# Editing a minibinder against a Cyanophyceae nucleic acid-binding protein

Target, a nucleic acid-binding protein from Cyanophyceae: MSIVSNTSPISNLVAIQNLKLLQQLYDKIIIPPAVFRELTNAGNQEPASIAVRTLDWIEVKAISDQSLILTLQANLDRGEAEAIALAVEIGAKRLIIDERRGRNEAIQLGLSVTGVLGILLAAKQRKLIPFVKPLLDELRAKSFWVHDTLYSEVIRLAKE

Starting minibinder: SPRAEFRSLLRGFQASVRRFYERFIKSGDPLSEEQQTDMGVDVADLAEMTQQLIDALEDVLRDEGLLQ

Computed backbone of the complex, before any changes:
């Protein structure tokens, strides 16, 4: 089953040098054209741009249902709208998305979602990383905002 | 509006809890290793949604003049 990702989960995992976790957990991820453009517009030498242009386990896939994209764009940016519409169209097992409104729209359309926090927890459960806390701390240092109560709960769920 | 945002998030949360129950609880069957990973990810998602609901509720209270 396919896994679709939005822009920010890829950027965040690149920022902590752990983009490979997505391959290790899911083998392959799929991104829509708008997400590819967002990542490559940051600059050709940026690590996330290099990753999506060169890694064979990240596939760019176009969306047929333009009307769903337009409907979603009423409240969401184009990248989010395309990621959700793609996930619906291909029956994705999961959509990786961190943004509050995008997550909620995806859920109401019947999609299973997760964000970077869920990725880190899954990675620890599969013993791909020894600890969640150092990576979560690194994300927070790089402007990934997490409420203190959510931070504590994620650490507790990780049994750390 | 803050109230509309809260209602939308509440609907999403209710849908997620229902889906979690149907996937992992209703049958009573032991979970495979893959299902346990999926459940752990979904629990993290539910925790995140709970925080979003609290934030949205605080926005409603501020709009009503009940918080600073």
């Amino acid at each position: 089953m396919s896994i679709v990702s939005n822009t920010s989960p890829i950027s965040n995992l690149v920022a902590i040098q752990n983009l490979k976790l997505l391959q290790q957990l899911y083998d392959k991820i799929i991104i829509p054209p708008a997400v590819f453009r967002e990542l490559t517009n940051a600059g050709n030498q940026e690590p996330a741009s290099i990753a999506v242009r060169t890694l064979d386990w990240i596939e760019v896939k176009a969306i047929s249902d333009q009307s769903l994209i337009l409907t979603l764009q009423a409240n969401l940016d184009r990248g989010e709208a395309e990621a959700i519409a793609l996930a619906v169209e291909i029956g994705a097992k999961r959509l990786i998305i961190d943004e509050r409104r995008g997550r909620n729209e995806a859920i109401q359309l019947g999609l299973s979602v997760t964000g970077v926090l869920g990725i880190l927890l899954a990675a620890k459960q599969r013993k791909l990383i020894p600890f969640v806390k150092p990576l979560l701390d690194e994300l927070r240092a790089k402007s990934f905002w997490v409420h203190d109560t959510l931070y504590s709960e994620v650490i507790r769920l990780a049994k750390e | 509006s803050p109230r509309a945002e809260f209602r939308s998030l509440l609907r999403g949360f209710q849908a997620s809890v229902r889906r979690f129950y149907e996937r992992f609880i209703k049958s009573g069957d032991p979970l495979s290793e893959e299902q346990q990973t999926d459940m752990g990810v979904d629990v993290a998602d539910l925790a995140e949604m709970t925080q979003q609901l609290i934030d949205a509720l605080e926005d409603v209270l501020r709009d009503e003049g009940l918080l600073q």

All structures and effects on binding described here come from computational prediction, not from laboratory measurement.

## Around target Arg103 and Ile107

Round 1. Binder Glu48 forms a salt bridge with target Arg103 and rests against Leu150. Will the target be bound less tightly after E48D?

Result: Yes, less tightly, by prediction. The variant cannot be placed confidently on the target. Aspartate keeps the charge but is one carbon shorter, so reach probably matters. Glu48 stays.

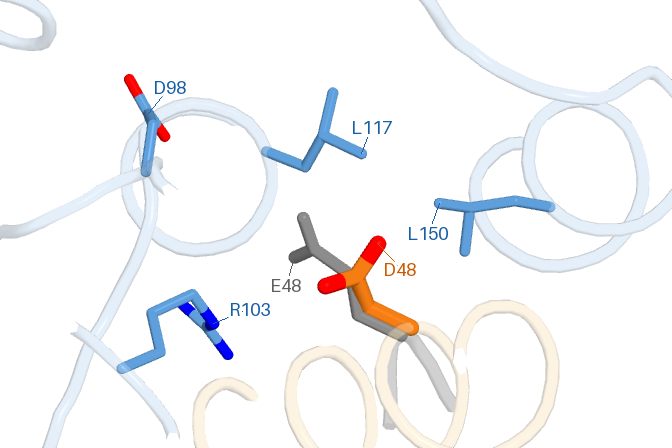
E48D beside target Asp98, Arg103, Leu117 and Leu150, with the old side chain gray, the new one orange and target residues blue. Here and below, any dashes link polar atoms that lie close in one sampled model; the discussion ignores those that don't recur across predictions.

Round 2. Binder Arg19 hydrogen-bonds to the backbone of target Leu111. Does R19Q leave binding increased, decreased or unchanged?

Result: Predicted binding is decreased, and no reliable arrangement of the complex emerges. Glutamine may lack the length or positive charge that suits this backbone site. Arg19 stays.

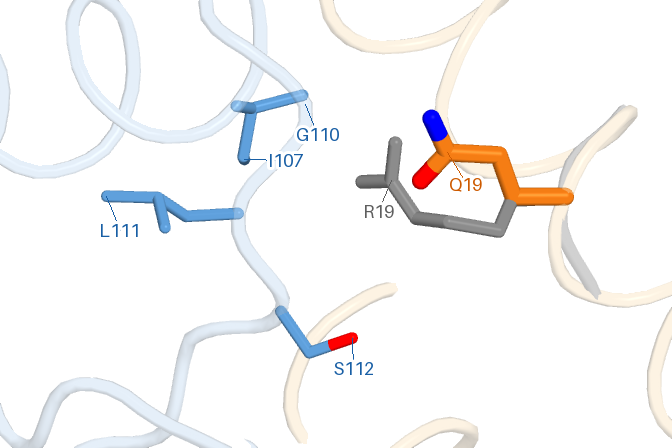
R19Q, overlaid on the earlier design's pose, near target Gly110 and Leu111.

Round 3. Binder Ala15, on the first helix, only grazes target Ile107. Is the A15I variant a weaker or stronger partner?

Result: Stronger, the model suggests. Ile15 lies against target Ile107 and Gln108, and binder Arg11 now meets Gln108 too. The larger hydrophobic side chain likely fills spare room. A15I enters the working design.

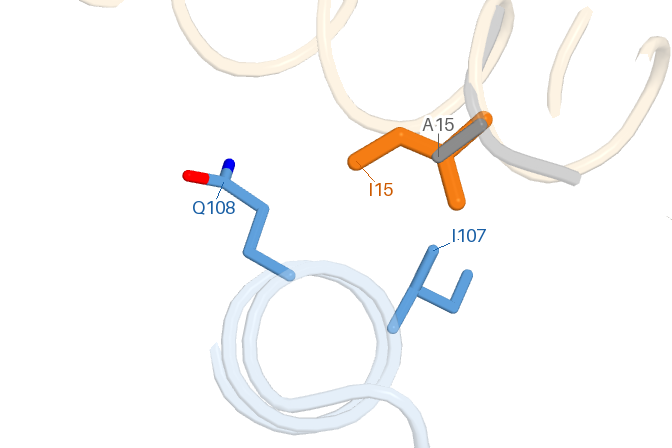
A15I beside target Ile107 and Gln108.

Round 4. Binder Gln52, on the second helix, leans on target Arg100. Would Q52D count as an affinity-maturing edit?

Result: Yes, predicted affinity rises. Asp52 touches the same arginine, so the contacts alone do not explain the gain, though a negative charge plausibly suits this arginine-rich patch. Q52D is carried forward.

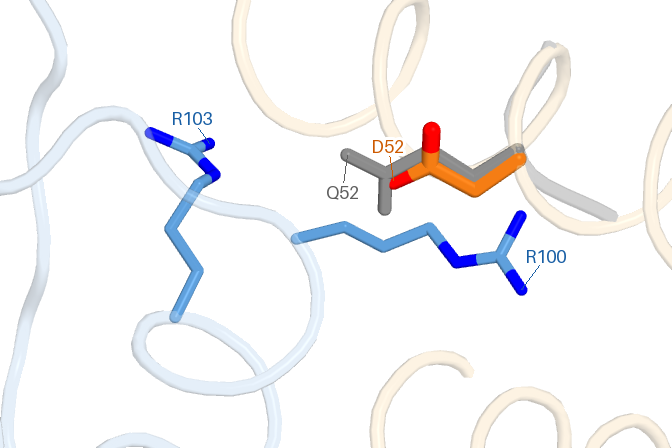
Q52D beside target Arg100 and Arg103.

## The hydrophobic surface around target Gly118

Round 5. Binder Val41 sits against target Gly118 and Ala122. Will the target be held less tightly after V41I?

Result: No, about equally tightly in the model. Ile41 keeps both contacts and also reaches target Thr114, but valine apparently covers this spot well enough. Val41 stays.

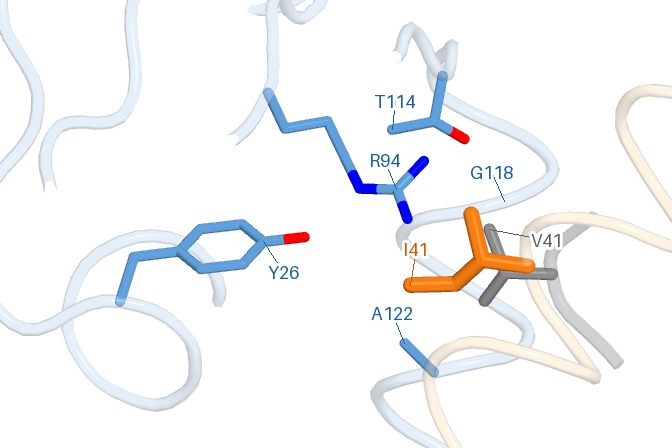
V41I with target Thr114, Gly118 and Ala122.

Round 6. Binder Ala44 has only slight contact with target Leu121, Leu150 and Leu157. Is binding increased, decreased or unchanged by A44I?

Result: Essentially unchanged, as computed. Ile44 nestles among target Leu117, Leu121, Val154 and Leu157, and it is unclear why this added packing brings no benefit. The working design keeps Ala44.

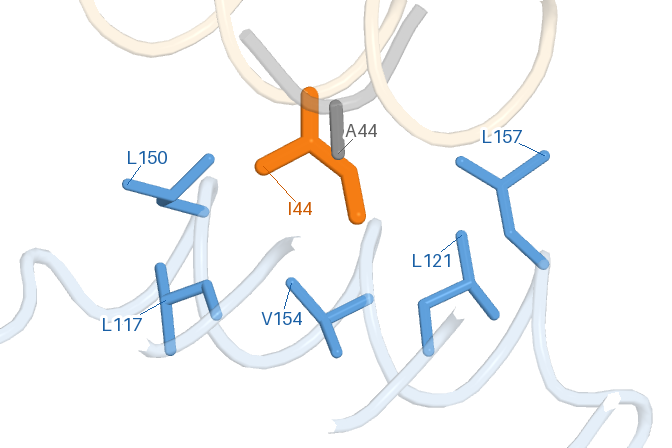
A44I among target Leu117, Leu121, Leu150, Val154 and Leu157.

## Around target Arg100

Round 7. Binder Glu5 makes salt bridges with target Arg100 and Arg101. Does E5Y make a weaker or stronger partner?

Result: Weaker, the prediction indicates. Tyr5 rests against Arg101 but forms neither bridge. Binder Asp52 and Asp55 now pair with target Arg100, and binder Gln51 bonds to target Thr149, while binder Thr37 leaves target Gln125. The new links seemingly fail to make up for the lost charge. Glu5 stays.

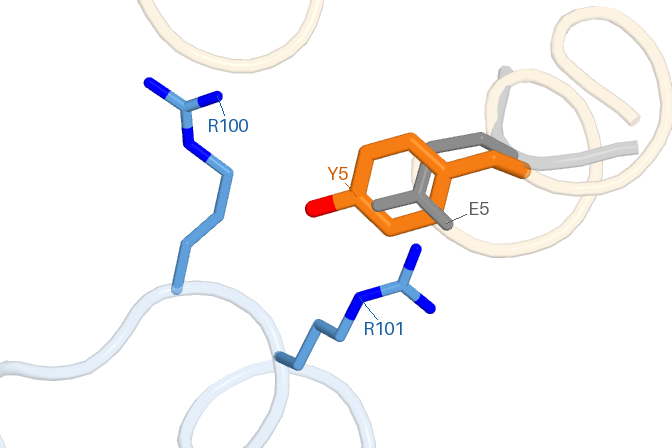
E5Y beside target Arg100 and Arg101.

Round 8. Binder Leu9 lies along target Arg100 and Asn104. Would L9T mature affinity?

Result: No, it erodes predicted affinity. Thr9 hardly reaches either residue, binder Thr37 loses target Ala122, and binder Glu48 comes near the like-charged target Asp98. Even polar side chains have carbon stretches to cover, and leucine probably does that better. Leu9 stays.

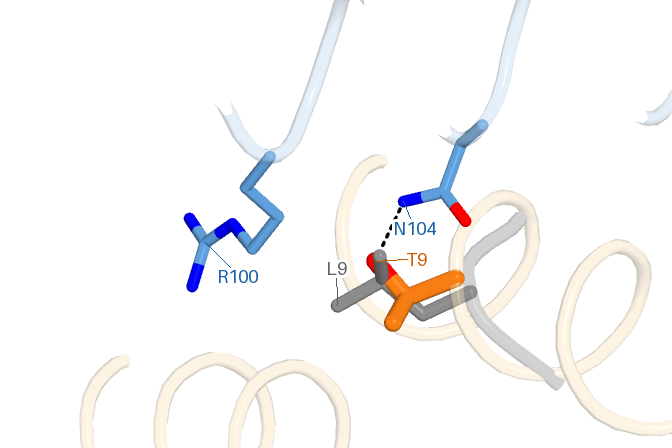
L9T beside target Arg100 and Asn104.

## The polar margins

Round 9. Binder Asp55 hydrogen-bonds to target His147. Will the target be bound less tightly after D55S?

Result: No, modelled binding is about as tight. Ser55 gives up the bond and merely brushes target Arg100. Perhaps water substitutes readily for this interaction. With nothing gained, Asp55 stays.

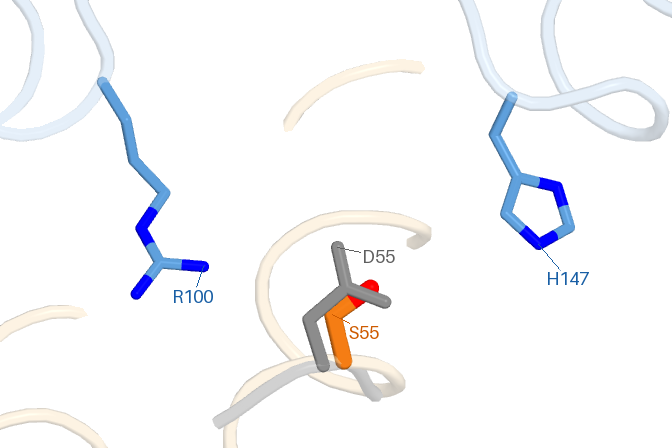
D55S with target Arg100 and His147.

Round 10. Binder Arg19 still donates a hydrogen bond to the backbone of target Leu111. How would you classify binding after R19K: increased, decreased or unchanged?

Result: About unchanged, by prediction. Lys19 bonds to the backbone of target Gly110 instead. Set beside the glutamine result, this suggests that either long, positive side chain can serve. The working design retains Arg19.

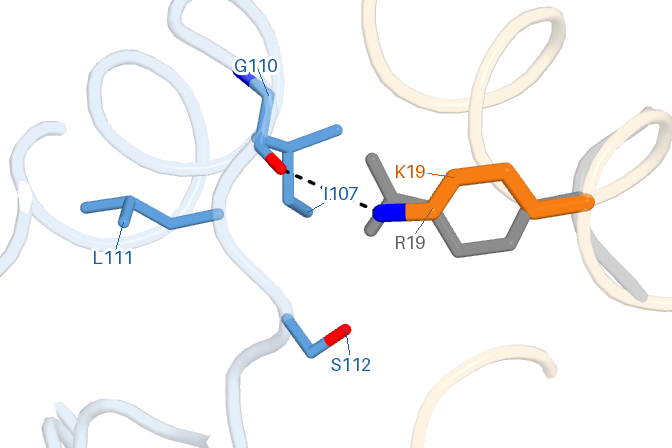
R19K near target Ile107, Gly110, Leu111 and Ser112.

Round 11. Binder Gln51 rests against target His147. Is the Q51H variant a weaker or stronger partner?

Result: Apparently neither, in the model. His51 contacts target His147, Thr149 and Leu150 and hydrogen-bonds to Thr149 and Glu153, while binder Thr37 loses target Gln125. The new bonds may only repay the cost of displacing water. Gln51 stays.

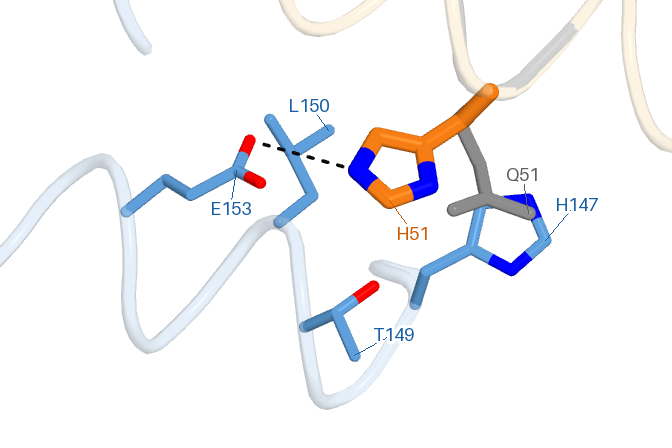
Q51H among target His147, Thr149, Leu150 and Glu153.

Round 12. Binder Asp42 forms a salt bridge with target Arg94. Would D42E be considered affinity-maturing?

Result: No, computed affinity stays flat. The longer Glu42 makes only glancing contact with Arg94, while binder Gln51 gains a hydrogen bond to target His147. Either these effects offset each other or the bridge may contribute little. Asp42 stays.

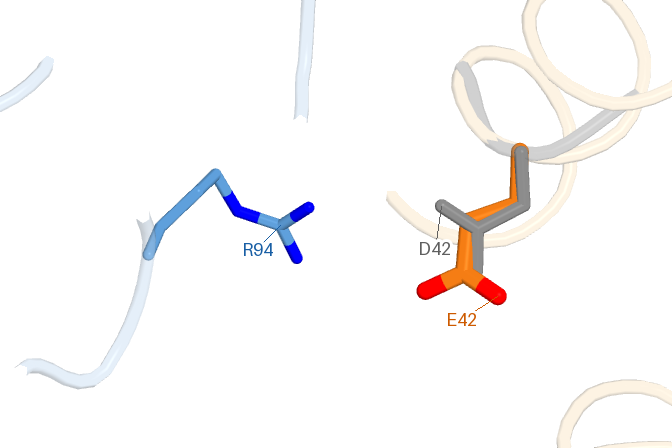
D42E beside target Arg94.

Round 13. Binder Gln36 just skims target Gln125. Will Q36R loosen the hold on the target?

Result: No, the predicted hold is about the same. Arg36 has equally faint contact with Gln125, so its charge seems to find no partner. Gln36 stays.

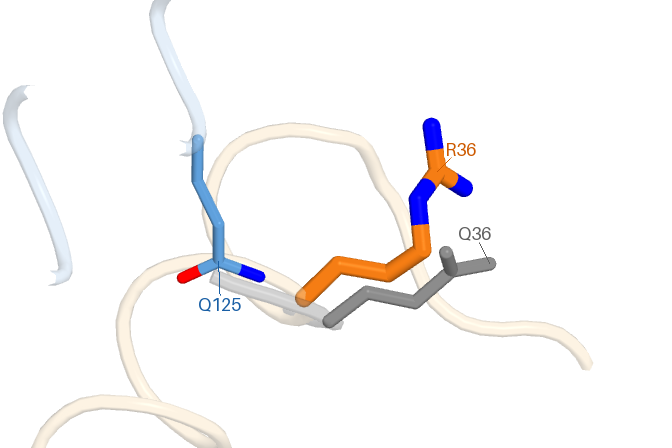
Q36R beside target Gln125.

## The target helices bearing Asn104 and Leu121

Round 14. Binder Gly12 is in light contact with target Asn104, Ile107 and Gln108. Is binding increased, decreased or unchanged with G12H?

Result: Greatly decreased, by prediction, and the model finds no trustworthy placement for the variant. Glycine probably lets the binder and target helices approach closely, leaving no room for a histidine ring. Gly12 stays.

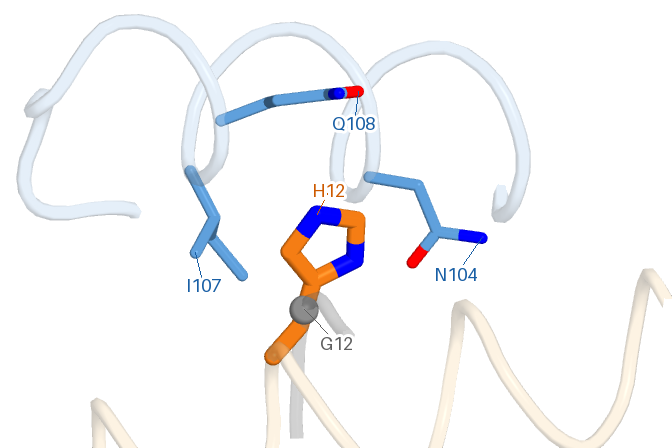
G12H with target Asn104, Ile107 and Gln108.

Round 15. Binder Gly40 scarcely meets target Leu121 and Leu157. Is the G40I variant a weaker or stronger partner?

Result: Stronger, it appears from the model. Ile40 settles against target Leu121 and Gln125, and binder Gln51 gains hydrogen bonds to target His147 and Thr149. Isoleucine likely covers open hydrophobic surface, and replacing glycine may also steady the binder's helix. G40I joins the working design.

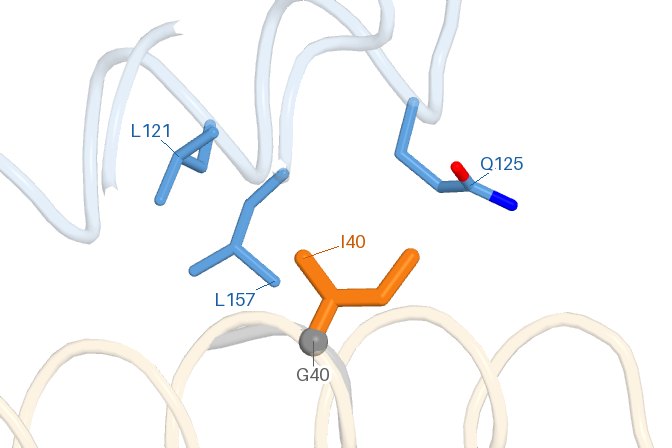
G40I with target Leu121, Gln125 and Leu157.

Round 16. Binder Asp45 makes a salt bridge with target Arg103. Would D45L be an affinity-maturing edit?

Result: Yes, it improves predicted affinity. Leu45 presses against target Arg103 and Val113. Binder Glu48 gains contact with target Leu117, though it also nears the negative Asp98. Since Glu48 still pairs with Arg103, nonpolar packing may be worth more here than another acid. D45L is kept.

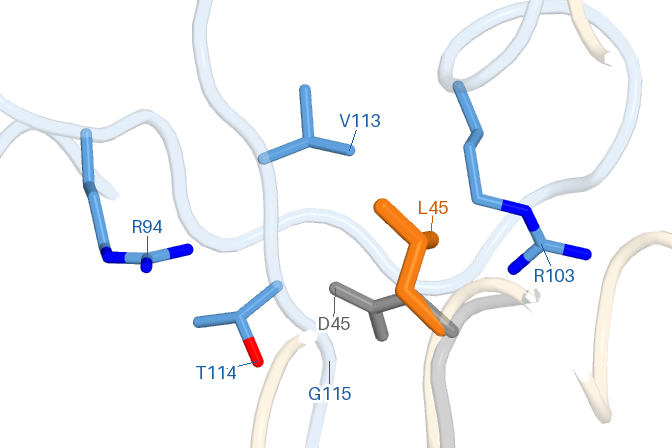
D45L among target Arg94, Arg103, Val113 and Thr114.

## The whole interface

The best design overall carries A15I/G40I/D45L/Q52D. It is predicted to bind far better than the start, and its interface is modelled with confidence.

Final sequence: SPRAEFRSLLRGFQISVRRFYERFIKSGDPLSEEQQTDMIVDVALLAEMTQDLIDALEDVLRDEGLLQ

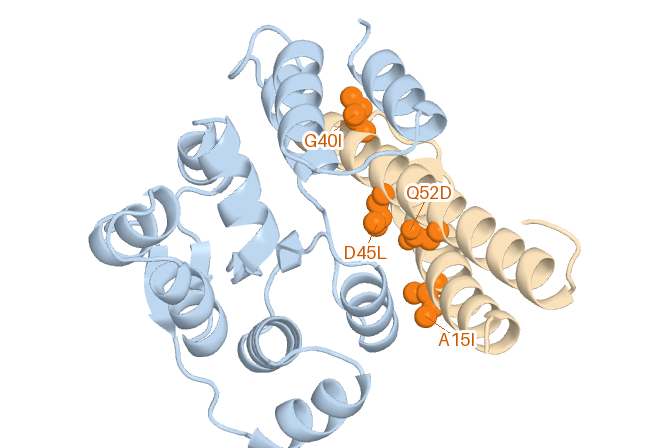
The final complex, with the target pale blue, the binder pale orange and the side chains of A15I/G40I/D45L/Q52D as orange spheres.

On the binder's first helix, the predictions favor an acid at position 5 for target Arg100 and Arg101, leucine at 9, glycine at 12 and isoleucine at 15 against target Ile107 and Gln108. Position 19 does best with a long, positive side chain, although its backbone hydrogen bond is not seen in the final model.

On the second helix, they favor sizeable hydrophobic residues at 40, facing target Leu121, and at 45, facing target Arg103 and Val113. Glutamate at 48 and aspartate at 52 supply the acids, and both pair with Arg103 in the final complex. Binder positions 36, 41, 42, 44, 51 and 55 each accept the alternative tried without benefit, so extra contacts alone are a poor guide.

The predictions argue against bulk at binder position 12 above all, and also against shortening Glu48, trading Leu9 for a small polar residue, or removing the charge of Glu5 or Arg19.